# Fitting a nanobody to a DUF433 protein

How does a binder cover aromatic rings without leaving the acidic groups beside them short of water or polar partners? That is the problem posed by this largely helical site on a DUF433 domain-containing protein from Cyanophyceae.

Target sequence: MALASNGQTAIIRTERGLTIADTRITLYDVMDYLKAQYPPKFIRDAFNFTDAQIHAALSYIETHRTEVESEYQEV

Starting nanobody: EVQLVESGGGLVQPGRSLTLSCAASGSIDDSYIMGWYRQAPGKQRELVAAIFGDGTYYADSVKGRFTISRDNAKNSIYLQMNSLRPEDTALYYCARRGLYNPRKSYWGQGTQVTVSS

Predicted starting complex, target first:
């Protein structure tokens, strides 16, 4: 499945940082919930994301872990 | 600032039930994510159950036995714990997080649950 290809355009950089396209939710917001042990389905439902949106966020975090983690520390 | 106070813990025999309560000093309406965590000695704190709006989550170890609920009029959440087991023994904490800034979380001091013969 090429969800990462959809995620490339689904994750954009805004003035708020790495952001899920068509939302105001950043990857750092998603990171907060992951670190608090919330499962992806809960995060999806809390933010009213589609499966594609939550999967794109998770895929981006895993494949760009160092970049995302570094920026997370600064927000 | 919000303060959270847990209650309802105690010593119970395996197979029995307990209801934990968490009273908040401020609003815990549907815009907040409320959760129960637990920590046993020597283990990491783990998320047990959470509620946001109509959505709920349970850890696999408690699914089918525990039920989280919210009473907005009383600014409280509850954890109904049925069929308790010795491995449920832990200090149970209530937590509140805002949807958009979950790092600014508020925690109670915890209520002890001990399941033992």
């Amino acid at each position: 499945m090429a969800l990462a290809s959809n995620g490339q355009t689904a994750i954009i950089r805004t003035e708020r940082g790495l952001t899920i396209a068509d939302t105001r939710i950043t990857l750092y917001d998603v990171m907060d919930y992951l670190k608090a042990q919330y499962p992806p389905k809960f995060i999806r439902d809390a933010f009213n994301f589609t499966d594609a949106q939550i999967h794109a966020a998770l895929s981006y975090i895993e494949t760009h872990r160092t970049e995302v983690e570094s920026e997370y520390q600064e927000v | 600032e919000v303060q959270l106070v847990e209650s309802g813990g105690g010593l119970v025999q395996p197979g029995r039930s307990l209801t934990l309560s968490c009273a908040a000093s401020g609003s815990i309406d549907d815009s907040y994510i409320m959760g129960w965590y637990r920590q046993a000695p020597g283990k990491q704190r783990e998320l047990v159950a959470a509620i946001f709006g109509d959505g709920t989550y349970y850890a696999d170890s408690v699914k089918g036995r525990f039920t989280i609920s919210r009473d907005n009029a009383k600014n409280s959440i509850y954890l109904q714990m049925n069929s308790l087991r010795p491995e449920d023994t832990a200090l149970y904490y209530c937590a509140r997080r805002g949807l958009y800034n979950p790092r600014k979380s508020y925690w109670g001091q915890g209520t002890q649950v001990t399941v033992s013969s």

Numbering is sequential along each chain, without an antibody scheme. All structures and binding effects here are computed and would need confirming by experiment.

Initially, the nanobody's framework and first two binding loops, CDR1 and CDR2, gather around target Tyr38 and Phe42, while CDR3 reaches target Asp32, Tyr33 and Phe47. Each candidate is compared with the reference, the best design so far.

## p.Arg103Tyr

Introducing p.Arg103Tyr should weaken binding. In CDR3, Arg103 forms a salt bridge with target Asp32 and hydrogen bonds to the backbone of target Tyr72 and Val75. Tyrosine lacks the positive charge, a plausible cost, but this candidate cannot be placed reliably.

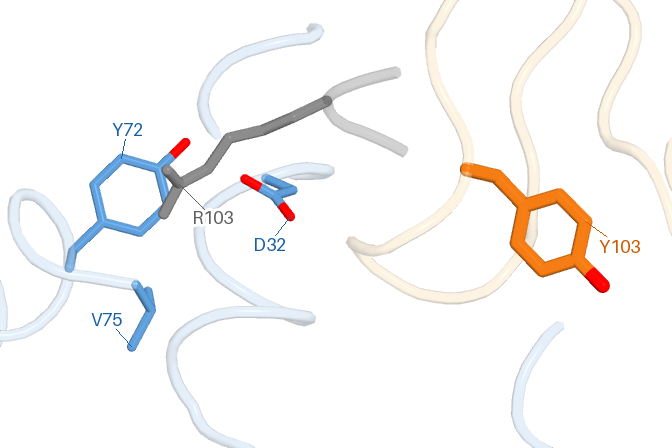
The p.Arg103Tyr variant overlaid on the reference pose, with the old side chain gray, the new one orange, and target Asp32, Tyr72 and Val75 blue. Dashes in these pictures mark polar contacts in a single prediction; some don't hold up in repeat predictions, and the text doesn't count them.

## p.Ile33Val

Computed against the reference, p.Ile33Val is positive for binding. The smaller CDR1 residue still rests against target Tyr33, Tyr38 and Phe42, but may let CDR3 settle differently. Binder Arg97 gains packing on target Tyr33 and Ala36, and binder Asn101 a backbone hydrogen bond to target Asp29, although binder Leu99 and Tyr100 give up some contact. This becomes the reference.

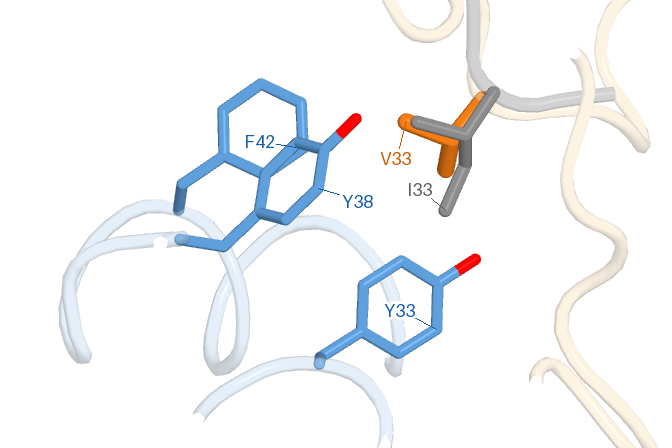
The p.Ile33Val change beside target Tyr33, Tyr38 and Phe42.

## p.Gly55Arg, p.Tyr100His, p.Pro102Leu and p.Arg103Phe

The predicted verdict on these changes is detrimental. In CDR2, Arg55 gains a salt bridge to target Asp45, but CDR3 loosens: His100 only grazes the target, and Leu102 and Phe103 lose their hold around target Asp32. Those losses may outweigh the new bridge.

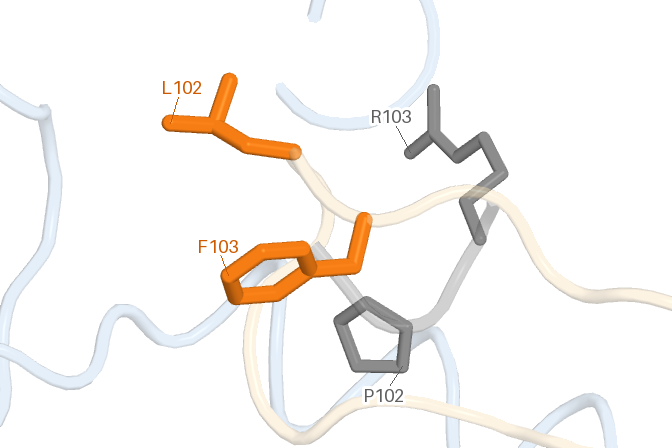
The p.Pro102Leu and p.Arg103Phe changes, with the old binder overlaid on the new pose.

## p.Arg103Gly

Under p.Arg103Gly, modelled binding is worse. Glycine keeps the backbone hydrogen bond to target Asp32 but loses the salt bridge and the bonds to target Tyr72 and Val75, suggesting that the arginine side chain itself matters.

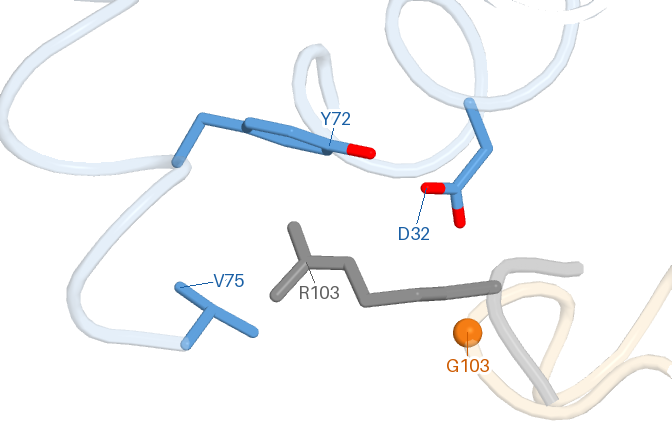
The p.Arg103Gly change with target Asp32, Tyr72 and Val75.

## p.Leu99Glu

With p.Leu99Glu, predicted affinity is greatly diminished. Leu99 in CDR3 lies against target Ala46 and Phe47, a nonpolar patch where burying a carboxylate would probably be costly. No dependable pose emerges to check that explanation.

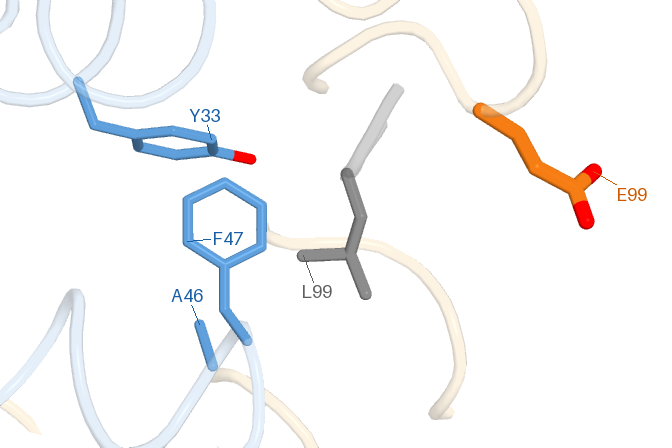
The p.Leu99Glu variant overlaid on the reference pose, near target Tyr33, Ala46 and Phe47.

## p.Arg97Thr

For binding, p.Arg97Thr is expected to be very harmful. Arg97 in CDR3 packs against target Tyr33 and Ala36, whereas threonine, apparently too short, only brushes the ring. Farther along the loop, backbone hydrogen bonds to target Asp29 and Asp32 disappear, despite gains at binder Leu99 and Tyr100.

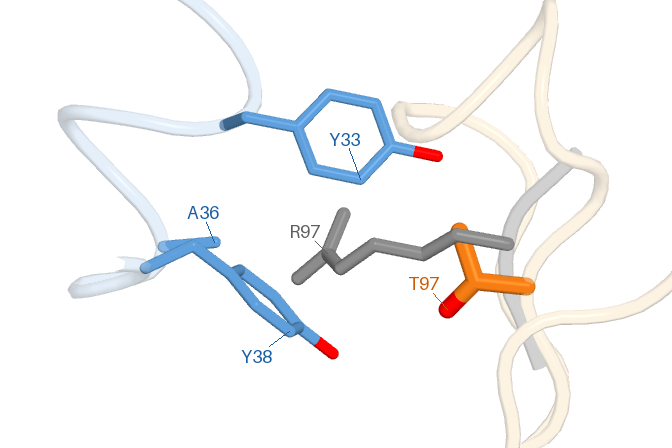
The p.Arg97Thr change beside target Tyr33, Ala36 and Tyr38.

## p.Ile28Thr, p.Asn101Ser, p.Pro102Ala and p.Arg103Gly

Adding these changes should make binding weaker. Binder position 28 stays off the interface, and Ser101 preserves the backbone bond to target Asp29. Ala102 and Gly103, however, let go of target Asp32 and its neighbors, consistent with the earlier cost of removing Arg103.

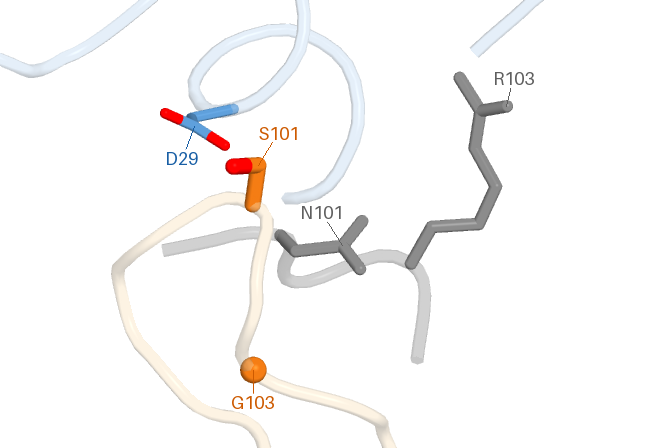
The p.Arg103Gly and p.Asn101Ser changes with target Asp29, the old binder overlaid on the new pose.

## p.Asp30Ser, p.Phe52Tyr and p.Gly55Leu

The computed outcome of this combination is positive. Where Gly55 in CDR2 hardly reaches target Phe42, leucine spreads across target Phe42, Asp45 and Ala46. Binder Tyr52 keeps the packing on Ala46 but not Phe42, and position 30 makes no lasting contact either way. Leucine's added coverage may help, though this candidate cannot separate the changes. All three carry forward.

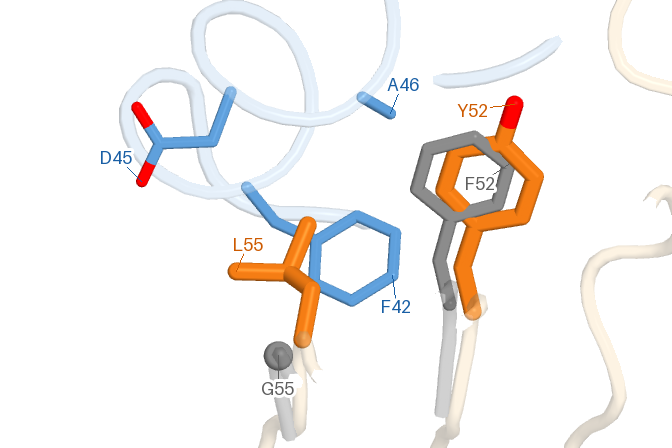
The p.Phe52Tyr and p.Gly55Leu changes beside target Phe42, Asp45 and Ala46.

## p.Arg103Leu

For p.Arg103Leu, the predicted verdict is detrimental. Leucine still leans on target Asp32 but cannot pair with its charge or donate hydrogen bonds to target Tyr72 and Val75. Nonpolar bulk seems a poor substitute here.

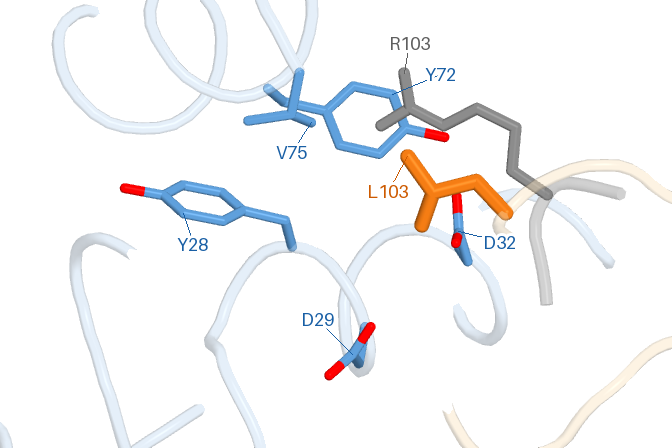
The p.Arg103Leu change among target Tyr28, Asp29, Asp32, Tyr72 and Val75.

## p.Gly35Glu

Under p.Gly35Glu, expected binding is worse. Gly35 in CDR1 scarcely meets target Tyr38, while glutamate packs against it and adds a hydrogen bond. Yet binder Val33 loses target Tyr38 and Phe42, and framework Tyr37 loses its bond to target Ala36. The larger residue may crowd its neighbors.

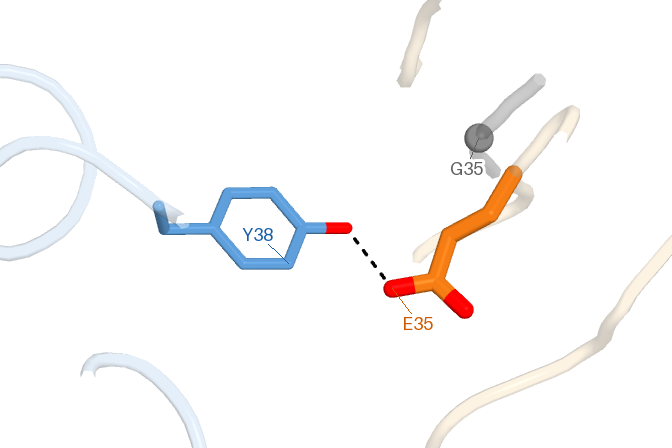
The p.Gly35Glu change beside target Tyr38.

## p.Leu55Gly

With p.Leu55Gly, modelled affinity falls far below the reference. This position's packing on target Phe42, Asp45 and Ala46 vanishes, and binder Tyr52 regaining Phe42 does not compensate. The reversal isolates leucine, supporting its importance in the earlier combination.

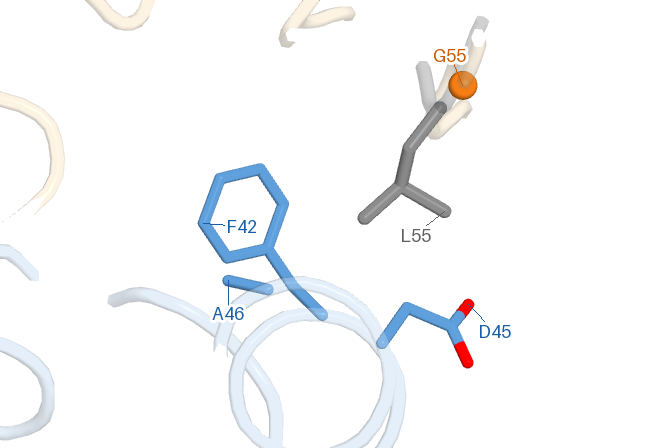
The p.Leu55Gly change with target Phe42, Asp45 and Ala46.

## p.Val33Gln, p.Tyr52Trp and p.Leu99Phe

Together, these changes are predicted to be very harmful to binding. Binder Gln33 loses target Tyr33, Trp52 shifts from target Ala46 to Phe42 and Asp45, and binder Phe99 loses target Phe47 while gaining a backbone bond to target Tyr33. All three are larger and may fit poorly, but none can be blamed individually.

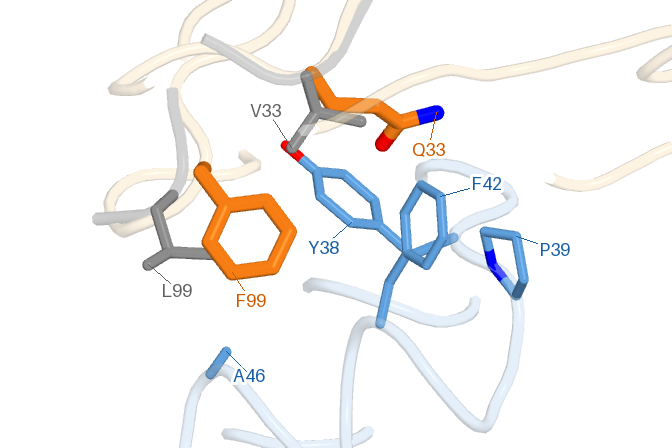
The p.Leu99Phe and p.Val33Gln changes near target Tyr38, Pro39, Phe42 and Ala46, the old binder overlaid on the new pose.

## p.Tyr52Ala, p.Arg97Thr, p.Gly98Arg and p.Pro102Gly

Making these changes should leave binding much weaker. Binder Ala52 and Thr97 give up packing on target Ala46 and Tyr33, respectively. Binder Arg98 keeps the backbone bond to target Tyr33, and Gly102 trades proline's packing for one to target Asp32. Since p.Arg97Thr is damaging alone, it probably contributes.

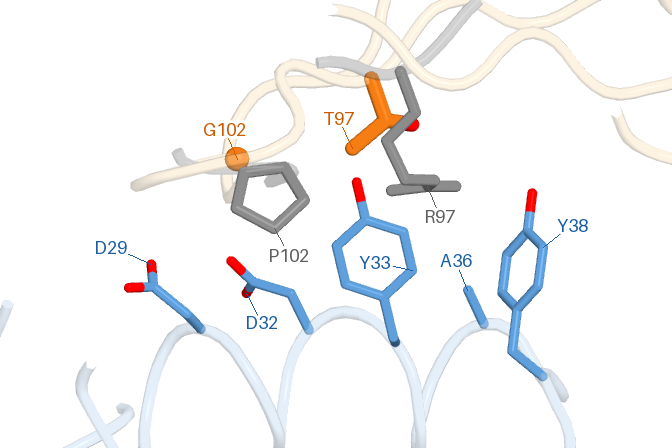
The p.Pro102Gly and p.Arg97Thr changes among target Asp29, Asp32, Tyr33, Ala36 and Tyr38.

## p.Ala50Val, p.Arg97Ile, p.Pro102Arg and p.Arg103Met

Computed against the reference, this set is strongly negative for binding. It replaces CDR2's Ala50, which sits against target Tyr38 and Phe42, along with CDR3 residues that hold target Asp32 and Tyr33. The resulting pose is too uncertain for contacts to explain the loss.

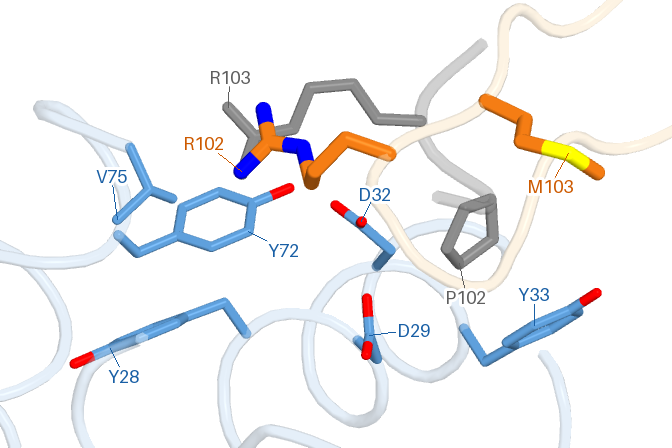
The p.Pro102Arg and p.Arg103Met changes overlaid on the reference pose, with target Tyr28, Asp29, Asp32, Tyr33, Tyr72 and Val75.

## p.Asp54Ser, p.Asn101Gly and p.Pro102Ser

The modelled verdict on this trio is inconsequential. Binder position 54 stays off the interface, and position 101 remains marginal. Ser102 gives up proline's packing on target Asp29, Asp32 and Tyr33, which therefore looks dispensable in this setting. The reference stands.

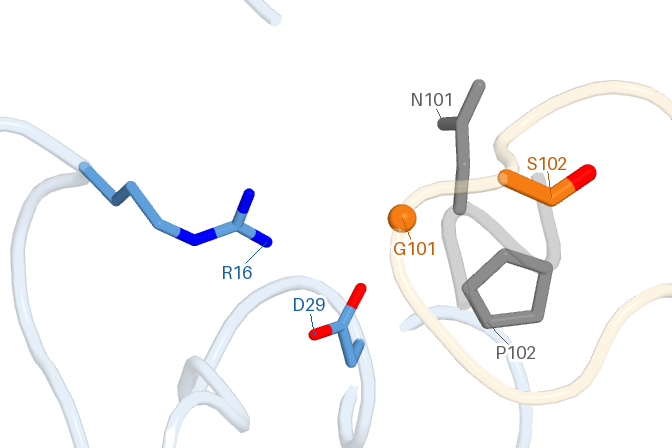
The p.Pro102Ser and p.Asn101Gly changes near target Arg16 and Asp29, the old binder overlaid on the new pose.

## p.Thr56Val

Under p.Thr56Val, predicted binding is essentially unaffected. Both similarly shaped residues only skim target Phe42 from CDR2, so exchanging a hydroxyl for a methyl probably matters little. The change is not kept.

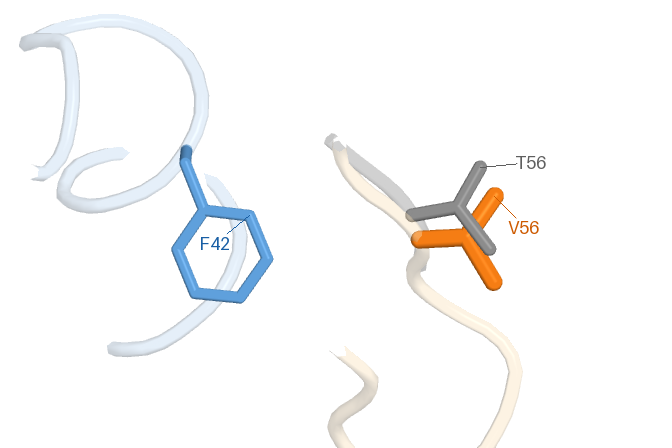
The p.Thr56Val change beside target Phe42.

## p.Asp54Ser, p.Tyr100Ile, p.Pro102Ser and p.Ser105Ala

With these changes, computed affinity improves. Binder position 100 moves its packing from target Ile25 to Asp29. Binder Ser102, which has the backbone NH that proline lacks, makes a backbone hydrogen bond to target Asp32, and Arg103 adds a bond to target Tyr72. Binder positions 54 and 105 make no stable contact. A better-seated CDR3 is plausible, though no single change earns the credit. All four enter the reference.

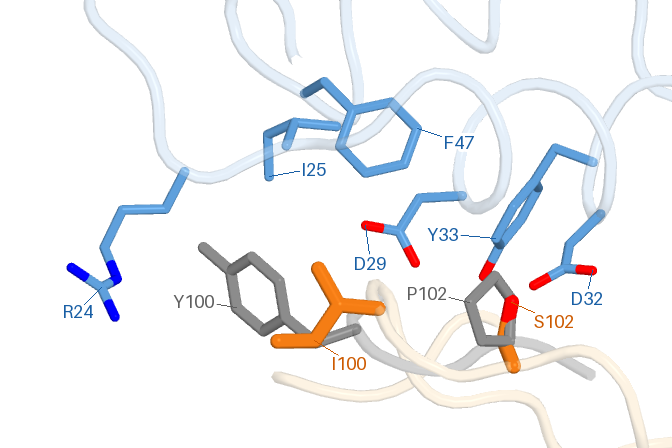
The p.Pro102Ser and p.Tyr100Ile changes among target Arg24, Ile25, Asp29, Asp32, Tyr33 and Phe47.

## p.Val33Ile, p.Tyr52Phe and p.Ile100Tyr

For binding, restoring these starting residues is predicted to be harmful. Binder positions 33 and 52 keep their partners, while Tyr100 leaves target Asp29 for Ile25 and Phe47. The cost may lie in CDR3, which loses backbone bonds to target Asp29 and Asp32, plus Arg97's packing on target Tyr33.

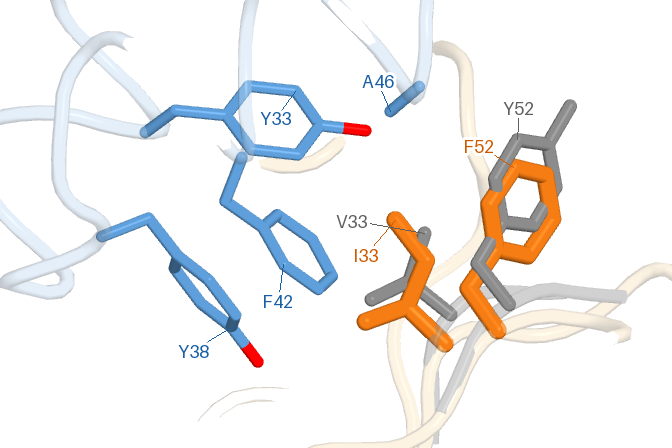
The p.Val33Ile and p.Tyr52Phe changes beside target Tyr33, Tyr38, Phe42 and Ala46.

## p.Val33Ile

Adding p.Val33Ile alone should make binding much weaker. Isoleucine touches the same aromatic rings, but binder Arg97 loses target Tyr33, and binder Asn101 and Arg103 lose hydrogen bonds to target Asp29 and Tyr72, respectively. The extra carbon appears to disturb CDR3. The contacts do not clearly explain why this costs more than the triple reversal.

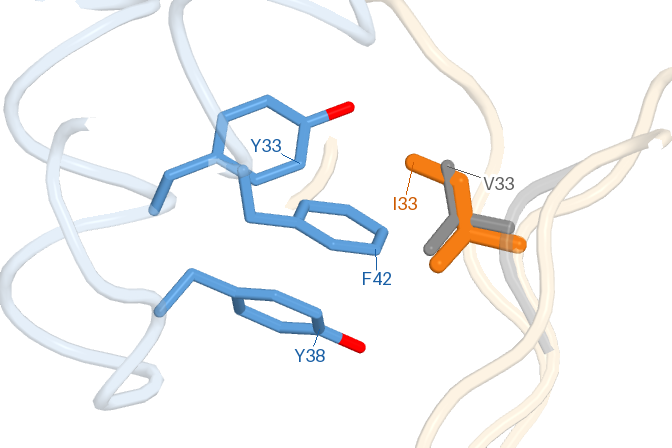
The p.Val33Ile change beside target Tyr33, Tyr38 and Phe42.

## The resulting design

The best design carries p.Asp30Ser, p.Ile33Val, p.Phe52Tyr, p.Asp54Ser, p.Gly55Leu, p.Tyr100Ile, p.Pro102Ser and p.Ser105Ala. It is predicted to bind far better than the starting nanobody, with a confidently modelled interface.

Final sequence: EVQLVESGGGLVQPGRSLTLSCAASGSIDSSYVMGWYRQAPGKQRELVAAIYGSLTYYADSVKGRFTISRDNAKNSIYLQMNSLRPEDTALYYCARRGLINSRKAYWGQGTQVTVSS

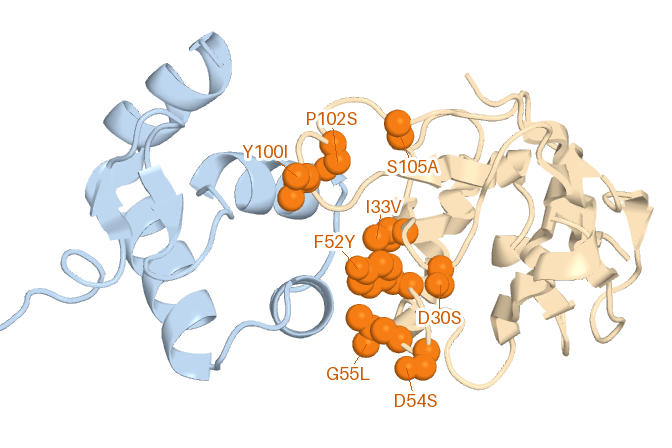
The final complex, with the target pale blue, the binder pale orange, and side chains that differ from the start as orange spheres.

## What this target wants

Over the target's nonpolar face, the predictions favor closely sized aliphatic residues: binder Val33 against target Tyr33, Tyr38 and Phe42, binder Leu55 across target Phe42 and Ala46, and binder Leu99 against target Ala46 and Phe47. Framework Tyr37, Arg45 and Leu47 also contact the target, but remain untested.

In CDR3, they favor Arg97's long side chain against target Tyr33, backbone hydrogen bonds to target Asp29 and Asp32, and a positively charged Arg103 linking target Asp32 to Tyr72 and Val75.

They disfavor replacing either arginine, putting glutamate at binder position 35 or 99, stripping the side chain from position 55, or enlarging Val33, where even one extra carbon appears to cost contacts elsewhere.